# Substitutions in a nanobody designed against a GFA family protein

The target is a GFA family protein from an unclassified Novosphingobium.

Target sequence: MATARCSCGQLSLEVEGEPVLNALCHCSDCRRRTGSAFGWQAYFLEAQVSPPSGQSKARSVPVAEPQTRHFCTECGTTLWWTQGLGPGLIGVPGGAFEANALEEPNASYRDENRCSWLSIPGGWTVYP

Starting nanobody, numbered sequentially along the chain: EVQLVESGGGLVQAGGSLRLSCVASGIDYKKRVMAWYRQPPGNERDWVATIADGLTQYADSVKGRFTVSRDNAKNTLYLQMNSLEPEDTATYYCWDFPGNIWGQGTLVTVSS

The two are predicted to dock like this:
């Protein structure tokens, strides 16, 4: 059992088990939405995720594949998202968990856009 | 390259059963999130079922009638469809996430 929290702590989400997909994404949307060199995306099945605690709002965004992003009403942290094609997956930023609460990511997506100063550990699957 | 090929579609009478297959190539299948979608004639694609690491989830419209499974040794995803209804008529696609890779589809027609 692990807990993801927004920056201010009032919005939280509990998960059971490990993410079914755990990756860094280097696309421009992930870099812009996070203000970081990448988005750390941890995906869970709906059955792994407990109902959230705290106050959130939702916004549908028409990026390459539409997403509904759920964010904290107090601090604005996006704490989970769902895909427009709803395969029963919940996306959670890996950085919203305590350090080392999740396993290390094992994939790098849109790697062609990765900042040149980043190295990807050996053994990860790399997708352009 | 990852490629997905669906098969097993066809014409079946209402109440019947059909098993679809999706053979994957070019990937380590056991670490993927795989799903089935369907596109009824003239409509949008709808999610049907997801399988990841032994966990499964189903759309409400197919629960209890459809079963998704996979055979990692054969690198193959299956959709067992029972108690078929005319409303199940659609082109069925398998889908790989996170690669966002689709197969070409296999047509299922359910006649009354």

All structures are predicted, and the effect of each substitution is inferred from a computed assessment of the interface rather than measured.

## 1. T50S and F97S

Combining T50S in CDR2 with F97S in CDR3 makes the modelled interaction much weaker. In the starting design, Phe97 lies against target Leu21, Tyr43 and Leu89, while Thr50 only grazes target Leu45 and Pro87. The variant cannot be placed reliably on the target. Leaving a hydrophobic patch with only a small, polar serine to cover it is a plausible cause, although the two substitutions are not separated.

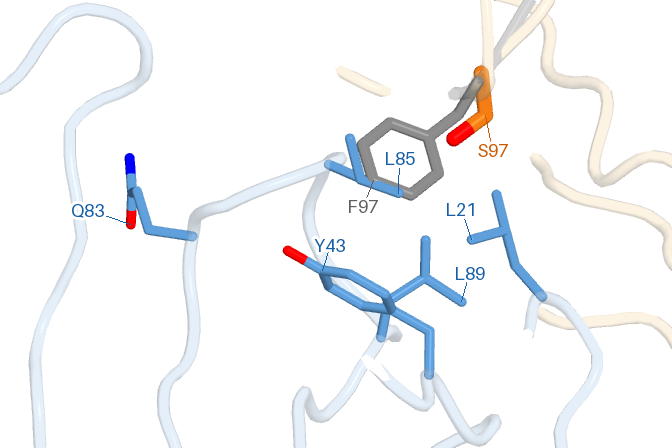
F97S beside target Leu21, Tyr43 and Leu89, with the old side chain in gray, the new one in orange and target residues in blue. Throughout, dashed lines are the polar contacts of just the one model drawn; the text goes by what most predictions agree on, which may be fewer bonds.

## 2. T50S, Q57M and F97Y

With T50S, Q57M and F97Y, the modelled interaction weakens, and no dependable binding geometry emerges. The original Gln57 in CDR2 rests on target Leu45 and hydrogen-bonds to the target backbone at Glu46, Ala47 and Gly88. Methionine lacks the amide for such bonds, tyrosine brings a hydroxyl to the largely nonpolar site of Phe97, and serine removes a methyl group from Thr50. Any of these could contribute.

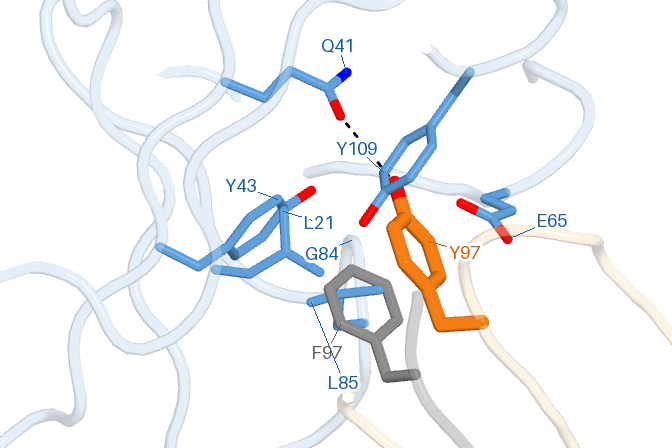
F97Y among target residues including Leu21, Tyr43 and Leu85.

## 3. P98Y

P98Y in CDR3 leaves the modelled interaction essentially unchanged and is not retained. Pro98 contacts target Leu21 and Tyr109, whereas tyrosine keeps only Leu21. Nanobody Gln57 also loses its hydrogen bonds to target Ala47 and Gly88. The larger ring finds no additional partner, which may be why it brings no benefit.

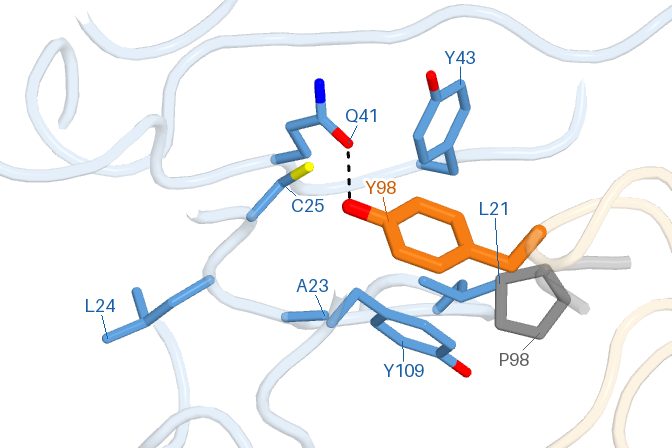
P98Y with nearby target Leu21, Tyr43 and Tyr109.

## 4. Q57Y

Q57Y alone weakens the modelled interaction. The variant's placement is uncertain, so its contacts cannot be described. A bulky, rigid tyrosine may fit poorly where the slender glutamine reaches the backbone of target Glu46, Ala47 and Gly88.

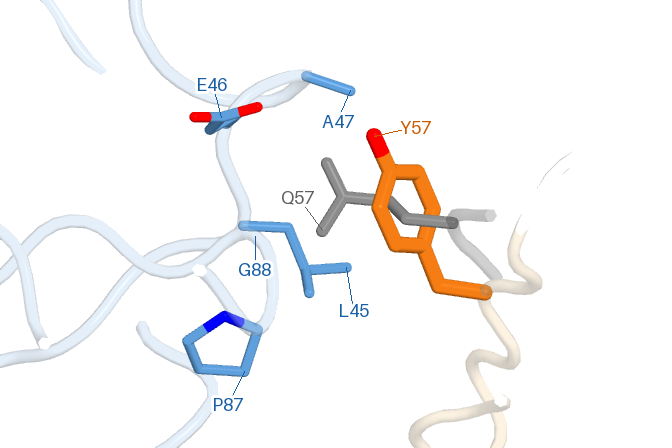
Q57Y next to target Leu45, Glu46, Ala47 and Gly88.

## 5. F97I

After F97I, the modelled interaction is about as strong as before, and the starting sequence remains the working design. Isoleucine touches target Leu85 in place of Leu21, Tyr43 and Leu89. Nanobody Val33, Pro98 and Trp102 lose contact with target Leu89, Tyr109 and Leu85, respectively, while Gln57 gains packing against target Gly88. That this rearrangement is tolerated suggests that a hydrophobic side chain can serve at position 97 without being aromatic.

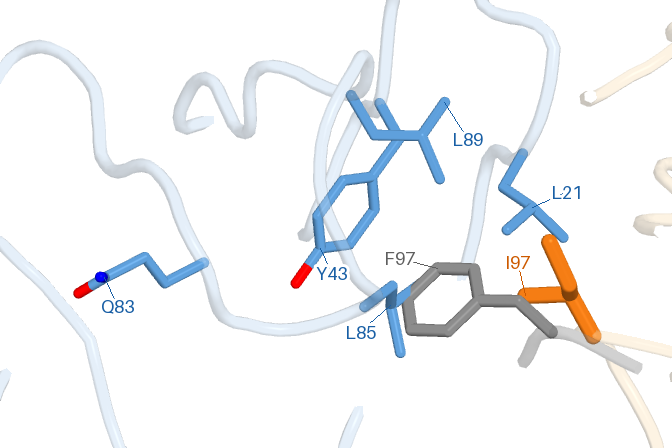
F97I surrounded by target Leu21, Tyr43, Leu85 and Leu89.

## 6. P98N

P98N strengthens the modelled interaction and enters the working design. Proline's packing against target Leu21 and Tyr109 gives way to a hydrogen bond between the Asn98 backbone and Tyr109, while nanobody Val33 loses contact with target Leu89. Replacing proline frees a backbone NH and relaxes the loop's geometry, so the benefit may come partly from the main chain. Tyrosine gives no gain here, however, so the choice of side chain appears to matter too.

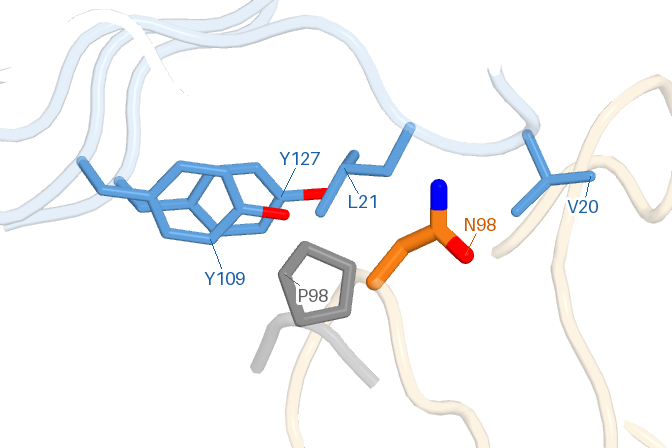
P98N near target Val20, Leu21, Tyr109 and Tyr127.

## 7. T50V, A52Y and Q57H

The CDR2 substitutions T50V, A52Y and Q57H together give a weaker modelled interaction. In the working design, Thr50 hydrogen-bonds to the backbone of target Pro87; valine has no hydroxyl and leans on target Leu45 instead. Tyr52, like alanine, contacts target Val20. His57 bonds to target Glu46 but does not reproduce glutamine's backbone bonds, and nanobody Leu55 parts from target Gln48. The lost polar contacts may account for the decline, though no single substitution can be blamed.

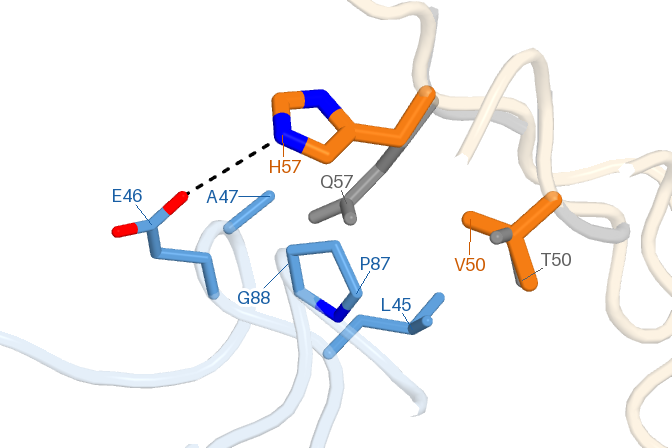
Q57H and T50V alongside target Leu45, Glu46 and Pro87.

## 8. D53K and G99L

Introducing D53K and G99L makes the modelled interaction stronger, and both are carried forward. In CDR2, Asp53 has no consistent partner, whereas lysine lies along target Val20 and hydrogen-bonds to the backbone of target Pro19. In CDR3, Gly99 scarcely reaches target Tyr109 and Tyr127, while leucine supplies a nonpolar side chain that meets both. Either new foothold could explain the gain.

Neighboring residues adjust as well. Nanobody Val33 regains target Leu89, Phe97 adds target Gln83, and Asn98 now bonds to target Tyr109 through its side chain instead of its backbone. Gln57 gives up its bonds to target Ala47 and Gly88.

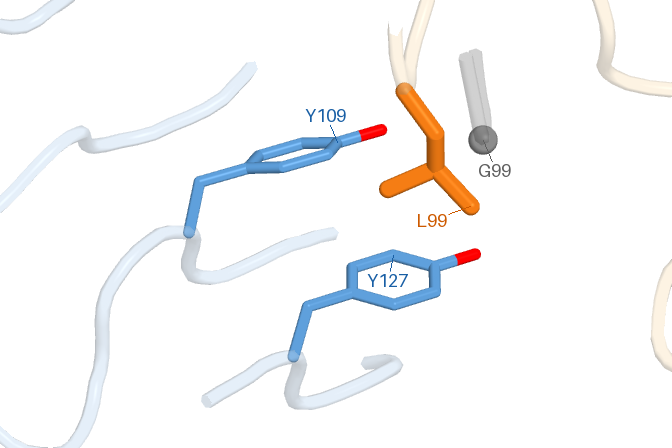
G99L with target Tyr109 and Tyr127.

## 9. D28I

D28I in CDR1 yields a weaker modelled interaction. Neither aspartate nor isoleucine makes a persistent contact with the target, so the contacts do not explain this result.

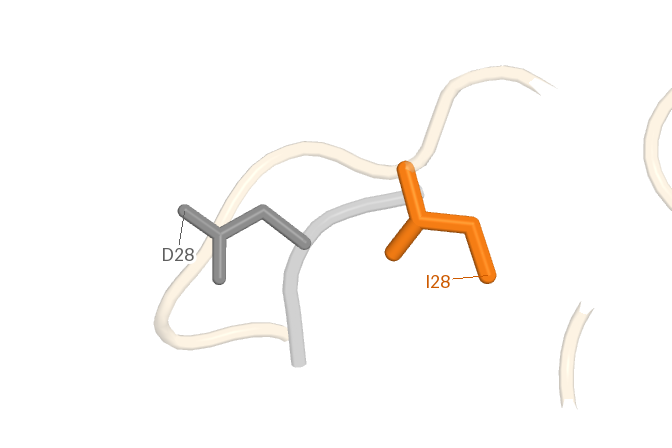
D28I, with no target residue near enough to be drawn.

## 10. A52S, K53R and L55W

When A52S, K53R and L55W are combined, the modelled interaction becomes much weaker. Ser52 retains little of alanine's contact with target Val20. Arg53 forms a salt bridge with target Glu18 but abandons lysine's contacts with Pro19 and Val20, and Trp55 adds target Ala47 to Leu45 and Gln48. In CDR3, Phe97 and Leu99 lose target Gln83 and Tyr109, respectively. The new charge pair and larger ring apparently do not compensate for the looser fit elsewhere.

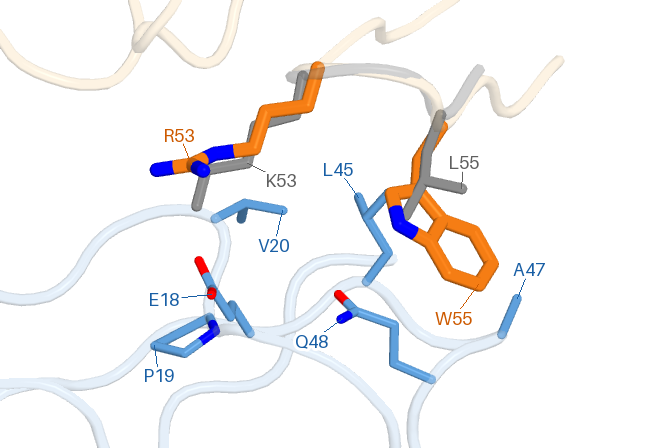
L55W and K53R with target Glu18, Pro19, Val20, Leu45 and Gln48.

## 11. K53F and Q57I

The variant carrying K53F and Q57I shows a sharply weaker modelled interaction. Phenylalanine still covers target Val20, but its ring cannot replace lysine's hydrogen bond to the Pro19 backbone. Ile57 contacts target Gly88 rather than Leu45, which nanobody Ala52 now touches, and Phe97 loses target Gln83. The missing hydrogen bond is one candidate cause; the fit of a β-branched residue at position 57 is another.

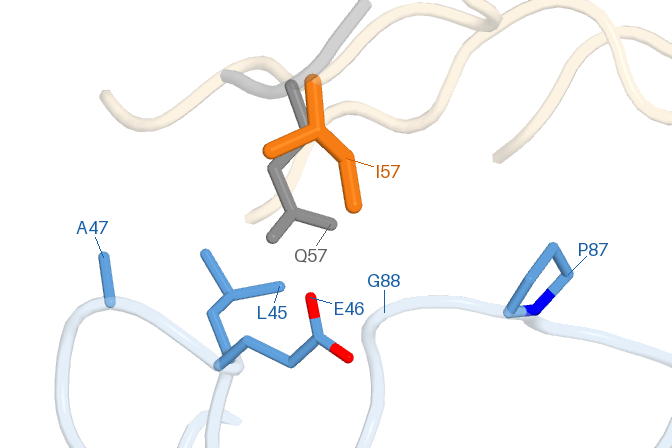
Q57I near target Leu45, Pro87 and Gly88.

## 12. R32M and W95I

R32M in CDR1 and W95I in CDR3 together weaken the modelled interaction. Methionine touches target Tyr127 without arginine's hydrogen bond, and isoleucine fails to maintain tryptophan's contact with target Leu85 and Gly86. Nanobody Leu55, Leu99 and Trp102 also lose packing contacts. Although nanobody Tyr37, Thr50 and Gln57 gain hydrogen bonds to the target backbone, these seem insufficient to offset the losses.

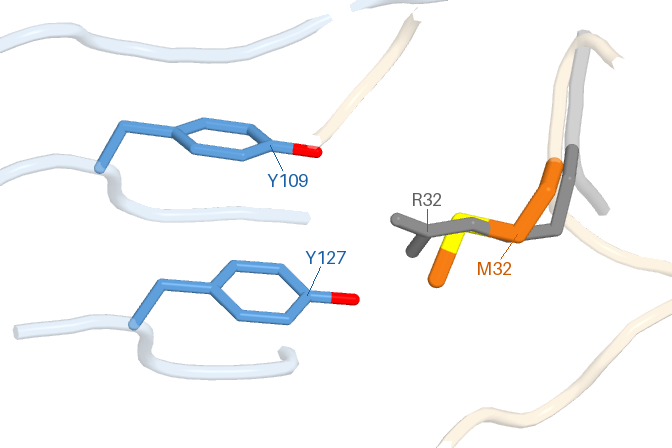
R32M beside target Tyr109 and Tyr127.

## 13. L55S, W95F and F97L

With L55S, W95F and F97L, the modelled interaction is far weaker, and the nanobody has no well-defined position on the target. All three side chains shrink. Beforehand, Leu55 covers target Leu45 and Gln48, Trp95 covers target Leu85 and Gly86, and Phe97 covers target Leu21, Tyr43, Gln83 and Leu89. Removing hydrophobic bulk from several sites at once may exceed what the interface can absorb.

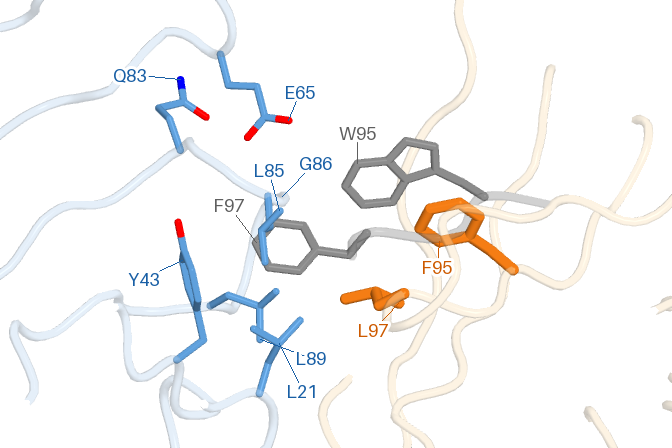
F97L and W95F among target Leu21, Tyr43, Leu85, Gly86 and Leu89.

## 14. K53Y and N98Y

Pairing K53Y with N98Y greatly weakens the modelled interaction. Tyr53 keeps target Val20 but, like phenylalanine, loses the bond to Pro19. Tyr98 contacts target Leu21, bonds to the Val20 backbone and uses its own backbone to bond to target Tyr109. Meanwhile, nanobody Arg32 loses its bond to target Tyr127, and Phe97 and Leu99 separate from target Gln83 and Tyr109. Accommodating the two rings may disturb more useful contacts than it creates.

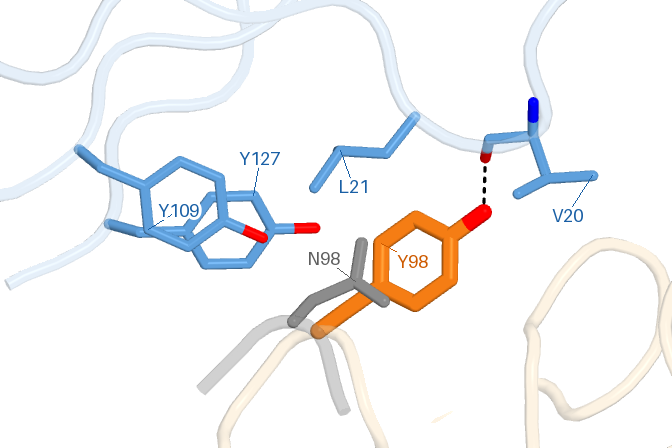
N98Y with target Val20, Leu21, Tyr109 and Tyr127.

## 15. Q57T and F97N

Q57T with F97N leaves the modelled interaction much weaker, without a trustworthy arrangement of the complex. Threonine shortens the side chain that rests on target Leu45, and asparagine replaces the ring lying against target Leu21, Tyr43, Gln83 and Leu89 with a polar amide. As in the variant containing F97S, the result is consistent with a need for nonpolar surface at position 97, though neither variant isolates that change.

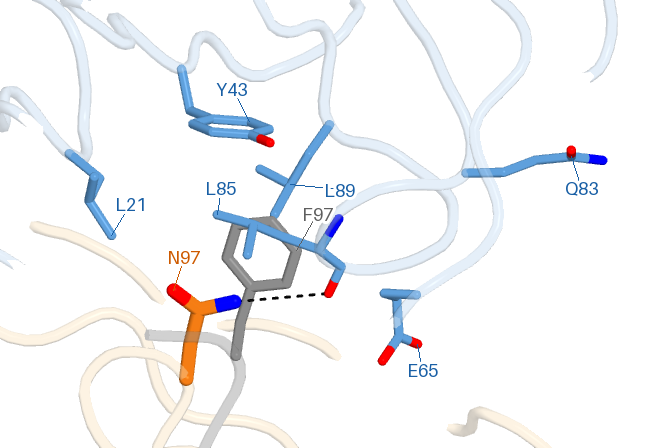
F97N amid target Leu21, Tyr43, Gln83 and Leu89.

## 16. Y29V, V33I and Q57L

Y29V, V33I and Q57L produce a stronger modelled interaction, and all three join the working design. In CDR1, position 29 has no stable target contact with either residue, while the slightly larger Ile33 adds target Leu21 to Val20 and Leu89. Leu57 keeps target Leu45 and also reaches Gly88. Because Gln57 makes only a packing contact by this stage, its amide may be dispensable. Fuller hydrophobic coverage is a reasonable explanation for the combined gain.

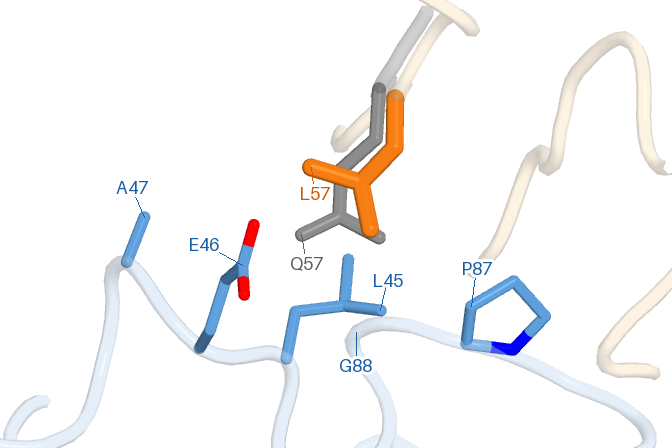
Q57L alongside target Leu45, Pro87 and Gly88.

## 17. R32H and L55S

Adding R32H and L55S strengthens the modelled interaction, so both are kept. His32 preserves the hydrogen bond to target Tyr127 and also packs against it, as a ring with polar nitrogens is well suited to do. Ser55 loses target Gln48 and only brushes Leu45, while nanobody Phe97 gains target Gly86. The individual contributions are unresolved, but a large side chain at position 55 appears unnecessary in this setting.

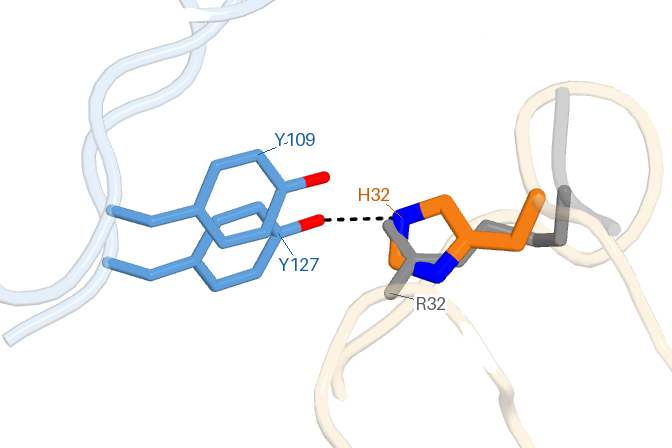
R32H next to target Tyr109 and Tyr127.

## 18. A52M and W95I

A52M and W95I make the modelled interaction far weaker, and neither is adopted. Met52 extends from target Val20 to Leu45 and Leu89, but nanobody Lys53 loses target Pro19 and Val20, and Leu57 loses target Gly88. Ile95 retains target Leu85 without Gly86. Despite new contacts from nanobody Tyr37 and Phe97, crowding in CDR2, reduced coverage at position 95, or both may impair the fit.

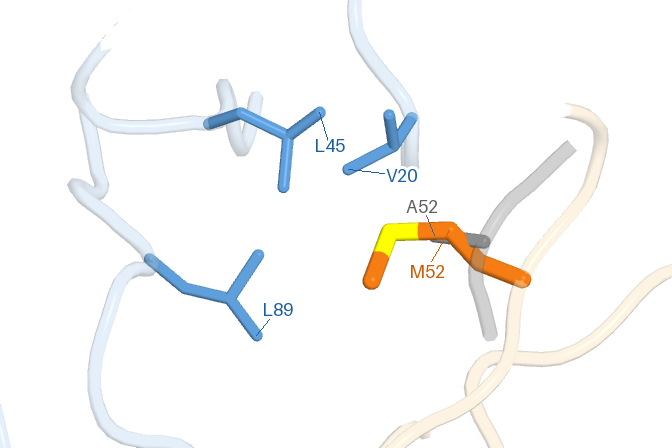
A52M with target Val20, Leu45 and Leu89.

## Final design

The best design overall is variant 17, which carries Y29V, R32H, V33I, D53K, L55S, Q57L, P98N and G99L. Its modelled interaction is much stronger than that of the starting nanobody, and its interface is predicted with confidence.

Final sequence: EVQLVESGGGLVQAGGSLRLSCVASGIDVKKHIMAWYRQPPGNERDWVATIAKGSTLYADSVKGRFTVSRDNAKNTLYLQMNSLEPEDTATYYCWDFNLNIWGQGTLVTVSS

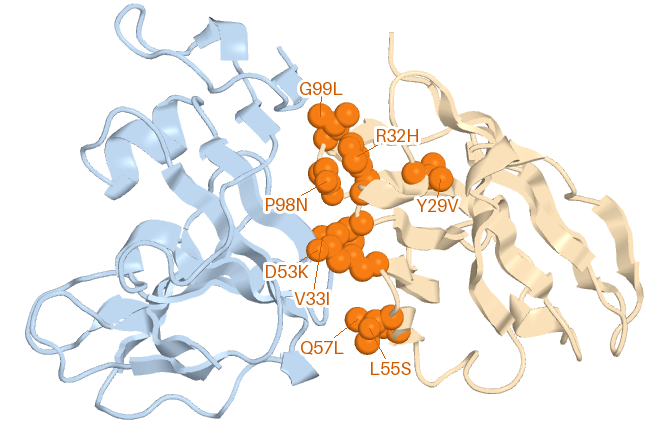
The whole final complex, with the target in pale blue, the nanobody in pale orange and side chains that differ from the start as orange spheres.

## What the predictions favor

The predictions favor hydrophobic coverage of the target's strands. Nanobody Ile33 and Phe97 together cover target Val20, Leu21, Tyr43 and Leu89, with a small Ala52 beside Val20. The target loop from Leu85 to Gly88 is met by nanobody Trp95, Leu57 and the framework aromatics Tyr37, Trp47 and Trp102.

Around this core, the favored residues often both pack and hydrogen-bond: Lys53 at target Pro19 and Val20, Asn98 at target Tyr109, and His32 at target Tyr127. A nonpolar Leu99 spans those two tyrosines.

The predictions disfavor Tyr57 and Ile28 in the nanobody. On the less direct evidence of combined substitutions, they also disfavor polar residues at position 97, aromatic residues at 53, bulky residues at 52 and smaller replacements for Trp95. Extra contacts from a larger side chain tend to bring no predicted benefit when neighboring residues lose their own.